Antibody Fv mutations against a bacterial acylphosphatase

The target was a bacterial acylphosphatase, a small enzyme that hydrolyses acyl phosphates. Its site comprised an arginine-bearing helix, a neighbouring acidic helix followed by a proline-containing loop, and a stretch near the C-terminus.

Target sequence: MALGTRNYNVSGQVQGVGYRWFVMRRAHALGIVGWVRNRRDGTVEVWAEGEETVLDELEKELREGPPGASVRELHGGSVNSSGTHTDFIVRY

Starting Fv: VH: EVQLVQSGAEVKKPGSSVKVSCKASGYTFTSYFMHWVRQAPGQGLEWIGEILPKLGMANYNQKFKDRATLTVDKSTSTAYMELSSLRSEDTAVYYCARNESLRPDEYGLAIWGQGTLVTVSS VL: DIQMTQSPSSVSASVGDRVTITCKASQGVRNYLAWYQQKPGKSPKLLIYAANTLASGVPSRFSDSGSGTDFTLTISSLQPEDFATYFCQQSYSTPFTFGGGTKVEIK

Predicted structure:
């Protein structure tokens, strides 16, 4: 079982459509820690720490998003861990 | 044994507020979303919102966003739903409920409180 | 919001009958679909979640078929305790909406 850290930026119609809550629910269900936030450029940023297989599942969910969202691109991937998260939160 | 025990029935006048409690036992309260659902007499079910007790963060059905407030008290494992500016159409049984699992494909409301009848009449 | 349309609104049936209830979502919900049974004066009881998984303690005469937008709850041989109202619910996207219900009554 391999632990990893991922940082993603999600573009499209992803703000104001329940995307951050969707991500938080998925991360909580998968046991992933980190955070999600809206960025001023209209994208959503996700920081996720967990087992690599559950991180792969989260990535698939991020690409689909909830029905109200329209995901254009998902950028990012593996990064070095900051190492201290204990839950998954919505950040502002 | 997992249980959700709700506060008793209430009779309210239009324009007032009601706060229904839901005491959880038998599981780790902070780890599961708590949902609130209502059912008008002889009618279907309507989802009000959900709260994650660990963070105190709530998400609402837009229909109720301006009038409903979901809160928790982690020290007593109790969830609360407050509905303000009551009208006669708010007469319903209000339920708290917990999902079966945190897995997204296994998501269903398996544990329900007994319900709290709120009657709004002049 | 995802609208959930159930049909029929009621069914008259006899013990032993096969009963089918349909639920249609206005948008795809993948397999994020649950079914509930409710008897008068009681809280709803979860029957099926994830579109085709029986909840704990639910008899095998209950089943679901379908995915995406069209789902069917089947009771293969109706028992006296199955006379109740049945609701579908999607849990794909908030608000988590319910169907309008189907009342199964004794003929």
């Amino acid at each position: 079982m391999a632990l990893g850290t991922r940082n993603y930026n999600v573009s499209g119609q992803v703000q104001g459509v329940g995307y951050r809550w969707f991500v938080m629910r998925r991360a909580h269900a998968l046991g992933i820690v980190g955070w999600v936030r809206n960025r001023r450029d209209g994208t959503v940023e996700v920081w996720a720490e967990g087992e690599e297989t559950v991180l792969d599942e989260l990535e698939k969910e991020l690409r689909e998003g909830p029905p109200g969202a329209s995901v254009r691109e998902l950028h990012g991937g593996s990064v070095n861990s900051s190492g201290t998260h204990t839950d998954f939160i919505v950040r502002y | 044994e997992v249980q959700l025990v709700q506060s008793g029935a209430e009779v309210k006048k239009p324009g007032s507020s009601v706060k229904v409690s839901c005491k959880a036992s038998g599981y780790t309260f902070t780890s599961y979303f708590m949902h609130w659902v209502r059912q008008a007499p002889g009618q279907g079910l309507e989802w009000i919102g959900e709260i994650l007790p660990k963070l105190g963060m709530a998400n609402y059905n837009q229909k109720f966003k301006d009038r409903a407030t979901l809160t928790v008290d982690k020290s007593t494992s109790t969830a609360y739903m407050e509905l303000s500016s009551l009208r006669s159409e708010d007469t319903a049984v209000y339920y708290c409920a917990r999902n079966e699992s945190l897995r997204p494909d296994e998501y269903g409301l398996a544990i329900w409180g007994q319900g709290t009848l709120v009657t709004v009449s002049s | 919001d995802i609208q959930m349309t159930q049909s029929p609104s009621s069914v008259s049936a006899s013990v032993g009958d096969r009963v089918t209830i349909t639920c249609k979502a206005s948008q795809g919900v993948r397999n994020y679909l649950a079914w509930y049974q409710q008897k008068p004066g009681k809280s709803p009881k979860l029957l099926i979640y994830a579109a085709n998984t029986l909840a704990s303690g639910v008899p095998s005469r209950f089943s679901d078929s379908g995915s995406g937008t069209d789902f069917t709850l089947t009771i293969s041989s109706l028992q006296p305790e199955d006379f109740a109202t049945y609701f579908c619910q999607q849990s794909y996207s908030t608000p988590f909406t319910f169907g309008g219900g189907t009342k199964v009554e004794i003929k």

All structures and binding effects described here were computed, and none was measured in a laboratory. H: and L: mark the antibody's heavy and light chains, each numbered sequentially, and target residues have no prefix. The parent in each trial was the best design up to that point.

At the start, H:Phe33 and H:Glu50 lay against Trp21 and Arg25, with the glutamate hydrogen bonded to the first and salt bridged to the second. CDR-H3 covered the helix from Arg25 to Ala29. The light chain met Pro67 and the acidic pair Glu61 and Glu64.

Trial 1. Mutating H:phenylalanine 33 to valine, H:leucine 102 to glutamine and H:proline 104 to aspartate weakened the modelled interaction. H:Phe33 had rested on Trp21, Arg25 and His28, H:Leu102 on His28 and Ala29, and H:Pro104 on Arg26 and Ala29. Loss of nonpolar cover over this helix was a plausible cause, but the variant could not be placed reliably.

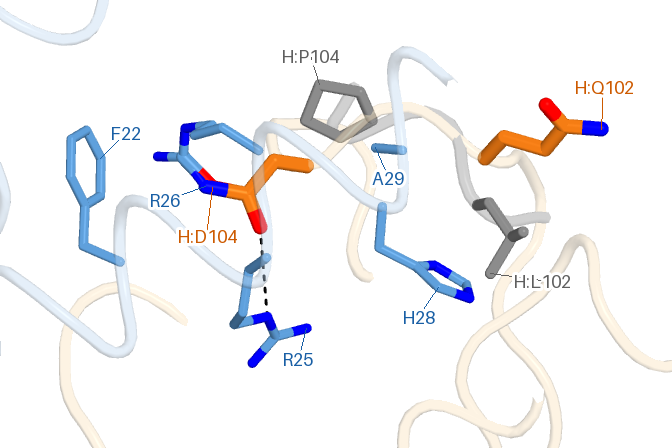
H:proline 104 to aspartate and H:leucine 102 to glutamine, with old side chains gray, new ones orange and target residues, including Arg26, His28 and Ala29, blue. In every panel, a dashed line is a polar contact in that particular model; the text counts only contacts that most of the models share.

Trial 2. With L:glutamine 27 to tyrosine, the modelled interaction got stronger, and the variant became the parent. The CDR-L1 glutamine had only grazed Pro67, whereas tyrosine settled against it, probably because a flat aromatic face suits a proline ring. Nearby, L:Tyr32 gained contact with Arg26 and L:Tyr92 with Phe22, although L:Arg30 came close to the similarly charged Arg26.

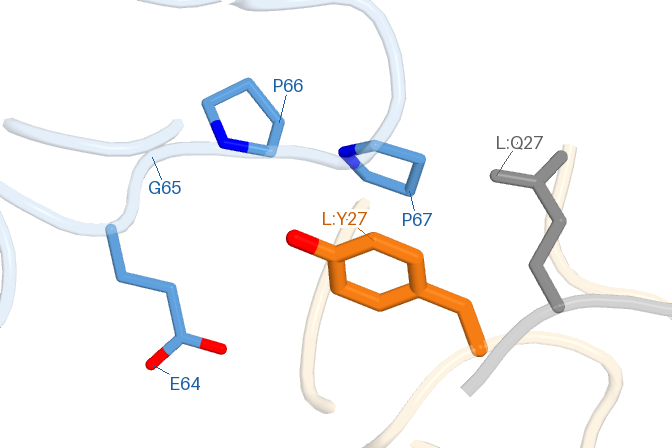
L:glutamine 27 to tyrosine beside Pro66 and Pro67.

Trial 3. Together, H:aspartate 105 to arginine, H:tyrosine 107 to glutamate and L:tyrosine 32 to leucine made the modelled interaction weaker. H:Arg105 formed a salt bridge with Glu64, and H:Glu107 one with Arg25. However, L:Leu32 touched Pro67 in place of the tyrosine's Arg26 contact and Glu61 hydrogen bond. The binder also shifted, bringing H:Arg103 near Arg26, and these costs apparently outweighed the new charge pairs.

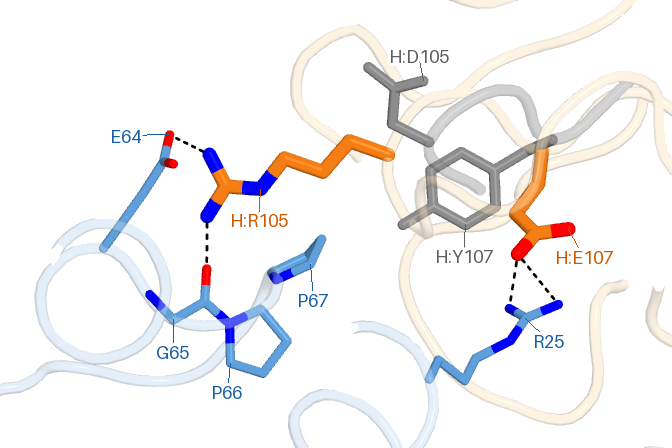
H:aspartate 105 to arginine and H:tyrosine 107 to glutamate with Arg25, Glu64 and Gly65, the old binder overlaid on the new pose.

Trial 4. The combination of H:proline 104 to leucine, H:aspartate 105 to proline and L:tyrosine 27 to glutamine left the modelled interaction much weaker. In the parent, H:Pro104 had touched Ala29 and L:Tyr27 had touched Pro67, while H:Asp105 had no consistent partner. Moving the proline may have reshaped CDR-H3, but there was no dependable structure of the complex to check.

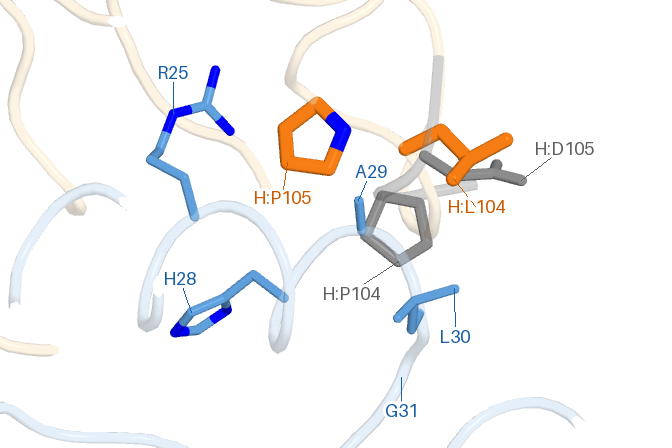
H:proline 104 to leucine and H:aspartate 105 to proline near Arg25 and Ala29, overlaid on the parent's pose.

Trial 5. After H:glutamate 50 to arginine, H:aspartate 105 to glutamate and L:serine 93 to glycine, the modelled interaction was far weaker. The variant's position on the target was uncertain. Arginine at H:50 would face Arg25 with a like charge where a salt bridge had been, and glycine removed the side chain of a residue touching Pro67. Their separate effects were unknown.

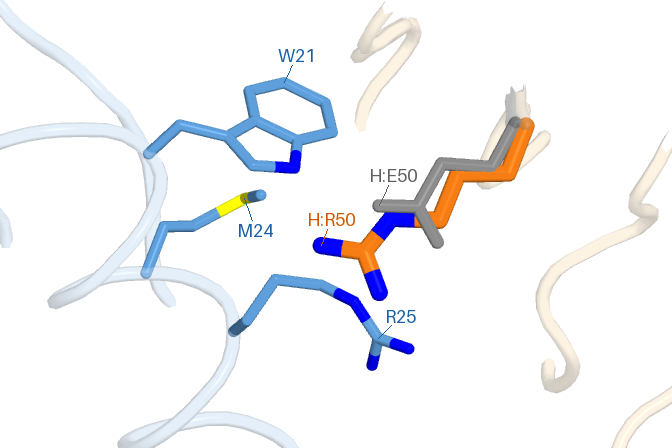
H:glutamate 50 to arginine with Trp21, Met24 and Arg25, overlaid on the parent's pose.

Trial 6. Changing H:asparagine 99 to glutamate strengthened the modelled interaction, and the mutation was carried forward. The CDR-H3 asparagine had made no lasting contact, but the longer, negative side chain reached Arg25 and formed a salt bridge alongside that of H:Glu50. This seemed to more than repay the contacts lost between H:Phe33 and His28, H:Tyr107 and Ala29, and L:Phe96 and Arg25.

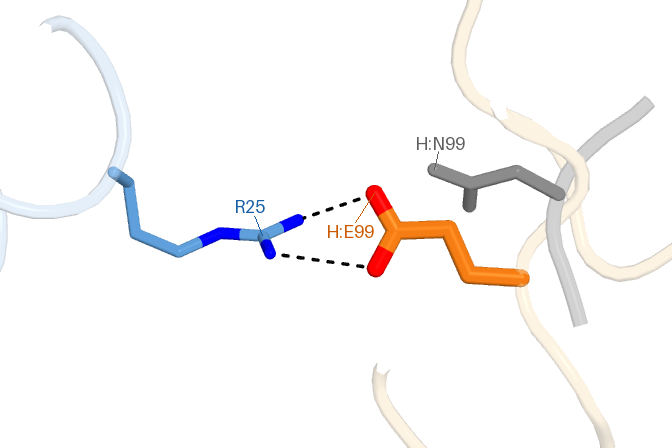
H:asparagine 99 to glutamate beside Arg25.

Trial 7. Introducing H:glutamate 50 to isoleucine, H:alanine 58 to valine and L:tyrosine 92 to threonine greatly weakened the modelled interaction. No trustworthy arrangement emerged, so only the old contacts offered clues. Isoleucine could not reproduce the polar bonds of H:Glu50 to Trp21 and Arg25, and threonine was probably too short to span Phe22, Glu64 and Pro67 as L:Tyr92 had. H:Ala58 had only brushed Trp21.

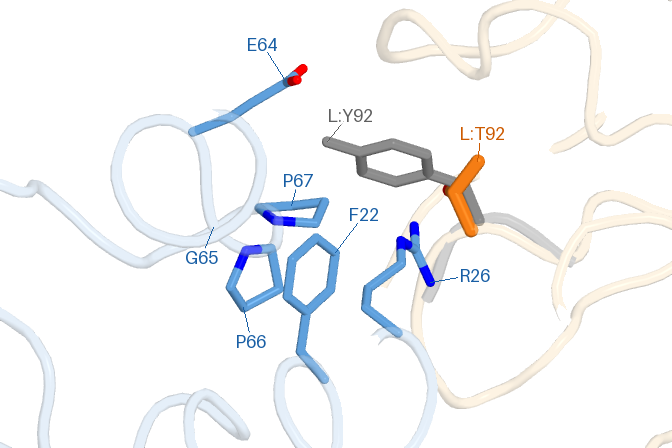
L:tyrosine 92 to threonine with Phe22, Glu64 and Pro67, overlaid on the parent's pose.

Trial 8. H:phenylalanine 33 to isoleucine, H:tyrosine 107 to tryptophan and L:serine 91 to leucine gave a much weaker modelled interaction. The ring that had covered Trp21, Met24 and Arg25 was gone, and bulk was added at positions that had just skimmed Arg25 and Arg26. Lost packing or crowding could have been responsible, but the complex was too uncertain to tell.

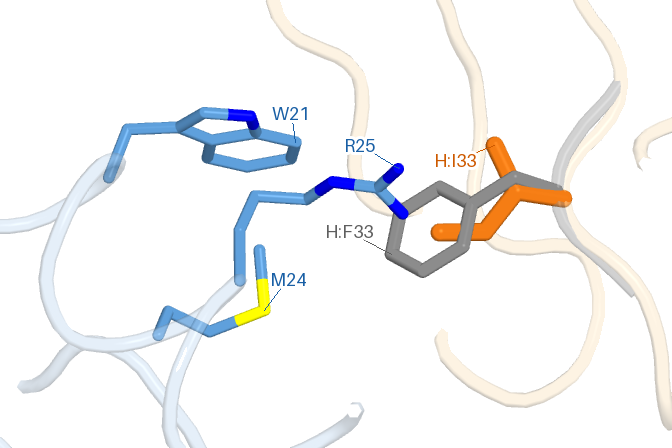
H:phenylalanine 33 to isoleucine with Trp21, Met24 and Arg25, overlaid on the parent's pose.

Trial 9. On its own, L:tyrosine 27 to glutamine made the modelled interaction much weaker. Glutamine scarcely reached Pro67, and new contacts from H:Leu52 to His28 and H:Tyr107 to Arg25 did not compensate. The reversal supported the value of the tyrosine, which stayed in the parent.

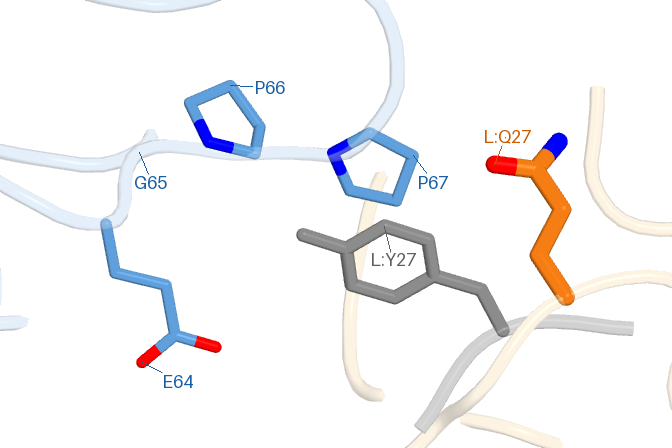
L:tyrosine 27 to glutamine beside Pro66 and Pro67.

Trial 10. L:tyrosine 27 to tryptophan left the modelled interaction about the same, and the parent was kept. The indole lay against Pro67 as the phenol had, suggesting that either aromatic face served. H:Tyr107 gained a hydrogen bond to the Arg25 backbone and L:Tyr32 one to Arg26, without evident benefit.

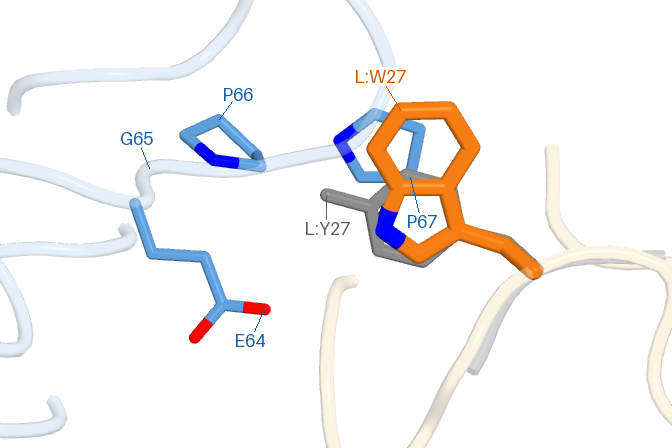
L:tyrosine 27 to tryptophan beside Pro66 and Pro67.

Trial 11. With L:tyrosine 27 to threonine, the modelled interaction got weaker. Threonine still contacted Pro67, and H:Phe33 regained His28, so simply touching the proline was not enough. A small branched side chain probably offered it less surface than a ring did.

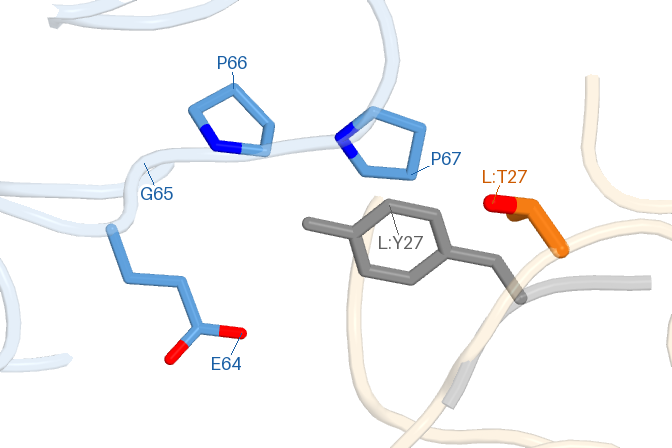
L:tyrosine 27 to threonine beside Pro66 and Pro67.

Trial 12. Mutating L:tyrosine 92 to phenylalanine made little difference to the modelled interaction, so tyrosine was retained. This CDR-L3 residue lost its hydrogen bonds to Glu64 and the Gly65 backbone, along with its Pro67 contact. The ring lay against Phe22 and Glu64, the backbone still bonded to Arg26, and H:Tyr107 gained contact with Arg25. The hydroxyl therefore appeared dispensable.

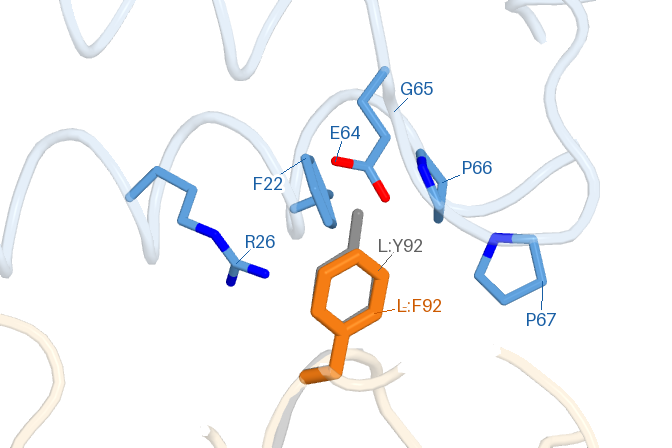
L:tyrosine 92 to phenylalanine with Phe22, Arg26, Glu64 and Gly65.

Trial 13. When H:glutamate 50 to glutamine, H:asparagine 59 to tryptophan and H:proline 104 to valine were combined, the modelled interaction became far weaker. Glutamine lacked the charge for the Arg25 salt bridge, tryptophan may have crowded Trp21, and valine may have altered the loop over Ala29 and Leu30. With no reliable placement of the variant, these remained possibilities.

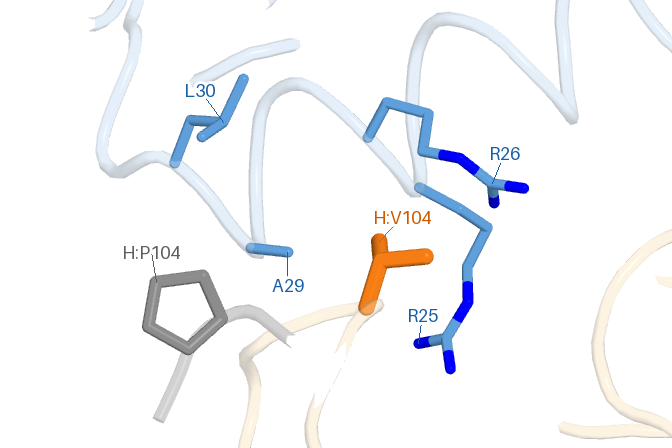
H:proline 104 to valine near Ala29 and Leu30, overlaid on the parent's pose.

Trial 14. H:lysine 54 to histidine weakened the modelled interaction. In CDR-H2, a salt bridge with Asp87 gave way to a hydrogen bond. Histidine is shorter and mostly uncharged at neutral pH, which likely made it a poorer partner for the carboxylate.

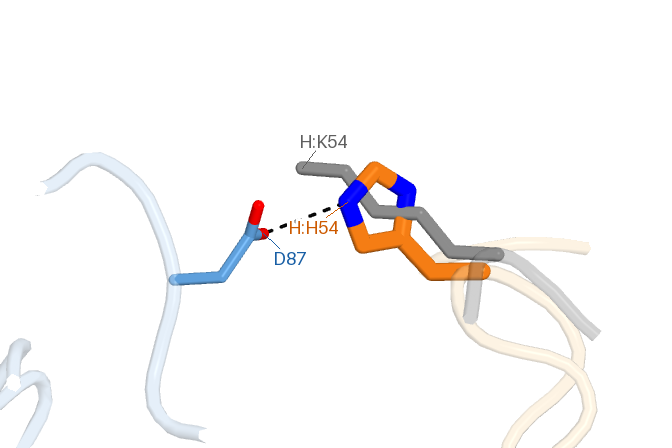
H:lysine 54 to histidine beside Asp87.

Trial 15. H:asparagine 59 to aspartate produced a stronger modelled interaction and was adopted into the parent. Both of these similarly shaped side chains rested on Trp21, so the contacts did not explain the gain. Longer-range attraction to the arginine-bearing helix was one possibility.

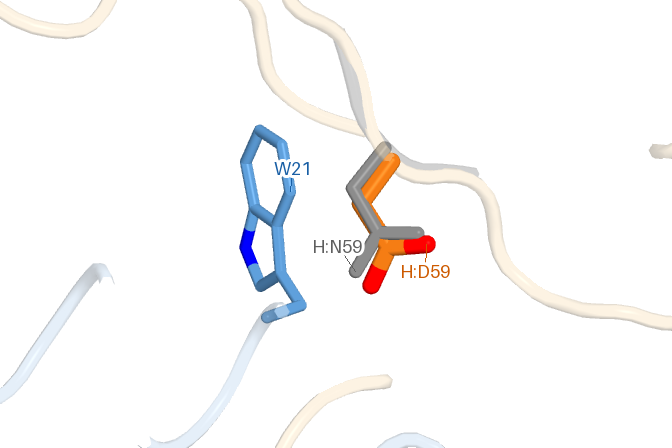
H:asparagine 59 to aspartate beside Trp21.

Trial 16. After L:tyrosine 92 to arginine, the modelled interaction was much weaker. Arginine formed a salt bridge with Glu64, but gave up the Phe22 contact and the Gly65 hydrogen bond and put positive charge beside Arg26. L:Tyr32 also lost Arg26, and CDR-H2 lost packing against Asp87 and Ile89. Since phenylalanine had been tolerated, the missing ring and the repulsion were the likely causes.

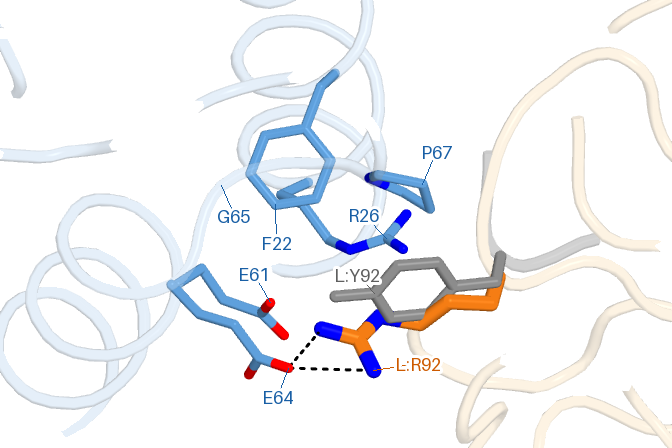
L:tyrosine 92 to arginine with Phe22, Arg26 and Glu64.

Trial 17. Together, H:serine 101 to threonine, H:leucine 102 to alanine and H:aspartate 105 to leucine made the modelled interaction stronger, and all were kept. H:101 had no consistent partner before or after. H:Leu102 had only skimmed His28 and Ala29, whereas H:Ala102 hydrogen bonded to His28 through its backbone. H:Asp105, salt bridged to Arg25 and Arg26 in this parent, gave way to a leucine lying against Arg26 and Ala29. A closer fit may have outweighed the lost charge pairs, though no single mutation could be credited.

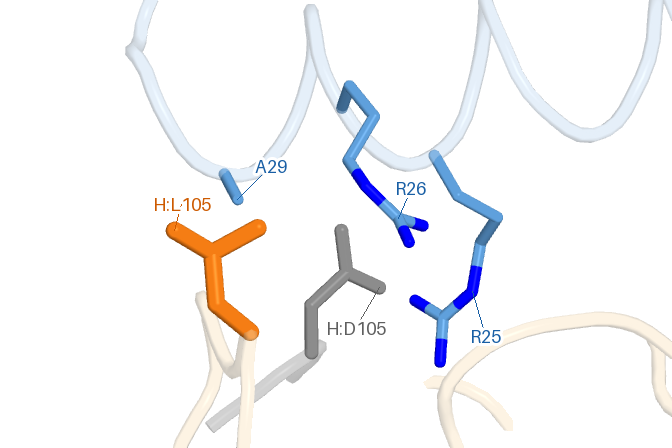
H:aspartate 105 to leucine with Arg25, Arg26 and Ala29.

The best design overall came from trial 17 and carried L:Tyr27, H:Asp59, H:Glu99, H:Thr101, H:Ala102 and H:Leu105. Its modelled interaction was far stronger than that of the starting Fv, and its interface was predicted with confidence.

Final Fv: VH: EVQLVQSGAEVKKPGSSVKVSCKASGYTFTSYFMHWVRQAPGQGLEWIGEILPKLGMADYNQKFKDRATLTVDKSTSTAYMELSSLRSEDTAVYYCAREETARPLEYGLAIWGQGTLVTVSS VL: DIQMTQSPSSVSASVGDRVTITCKASYGVRNYLAWYQQKPGKSPKLLIYAANTLASGVPSRFSDSGSGTDFTLTISSLQPEDFATYFCQQSYSTPFTFGGGTKVEIK

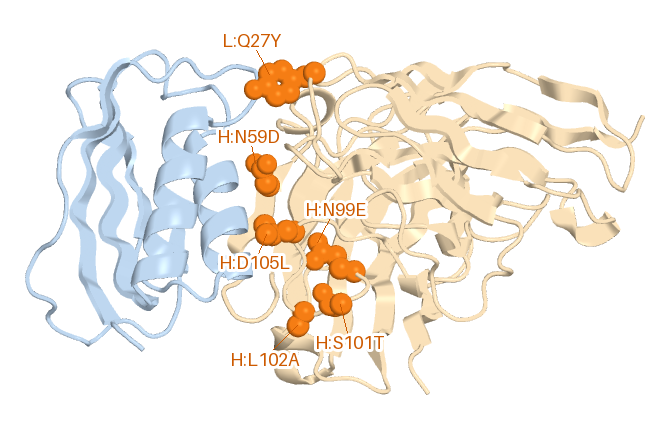
The whole final complex, with the target pale blue, the binder pale orange and side chains that differ from the start as orange spheres.

Against the arginine-bearing helix, the predictions favored acidic side chains at H:50 and H:99 to pair with Arg25, and an aromatic ring at H:33 across Trp21, Met24 and His28. The evidence was direct for H:99, while H:33 and H:50 were changed only in combinations. Aspartate was preferred to asparagine at H:59 beside Trp21. A small residue at H:102 and a nonpolar one at H:105 were favored as a set with H:Thr101.

Elsewhere, the predictions favored lysine at H:54 opposite Asp87, tyrosine or tryptophan at L:27 against Pro67, and tyrosine or phenylalanine at L:92 against Phe22. They disfavored replacing those rings with nonaromatic polar side chains, bringing more positive charge near Arg25 or Arg26, and gaining a salt bridge to Glu64 at the expense of aromatic packing.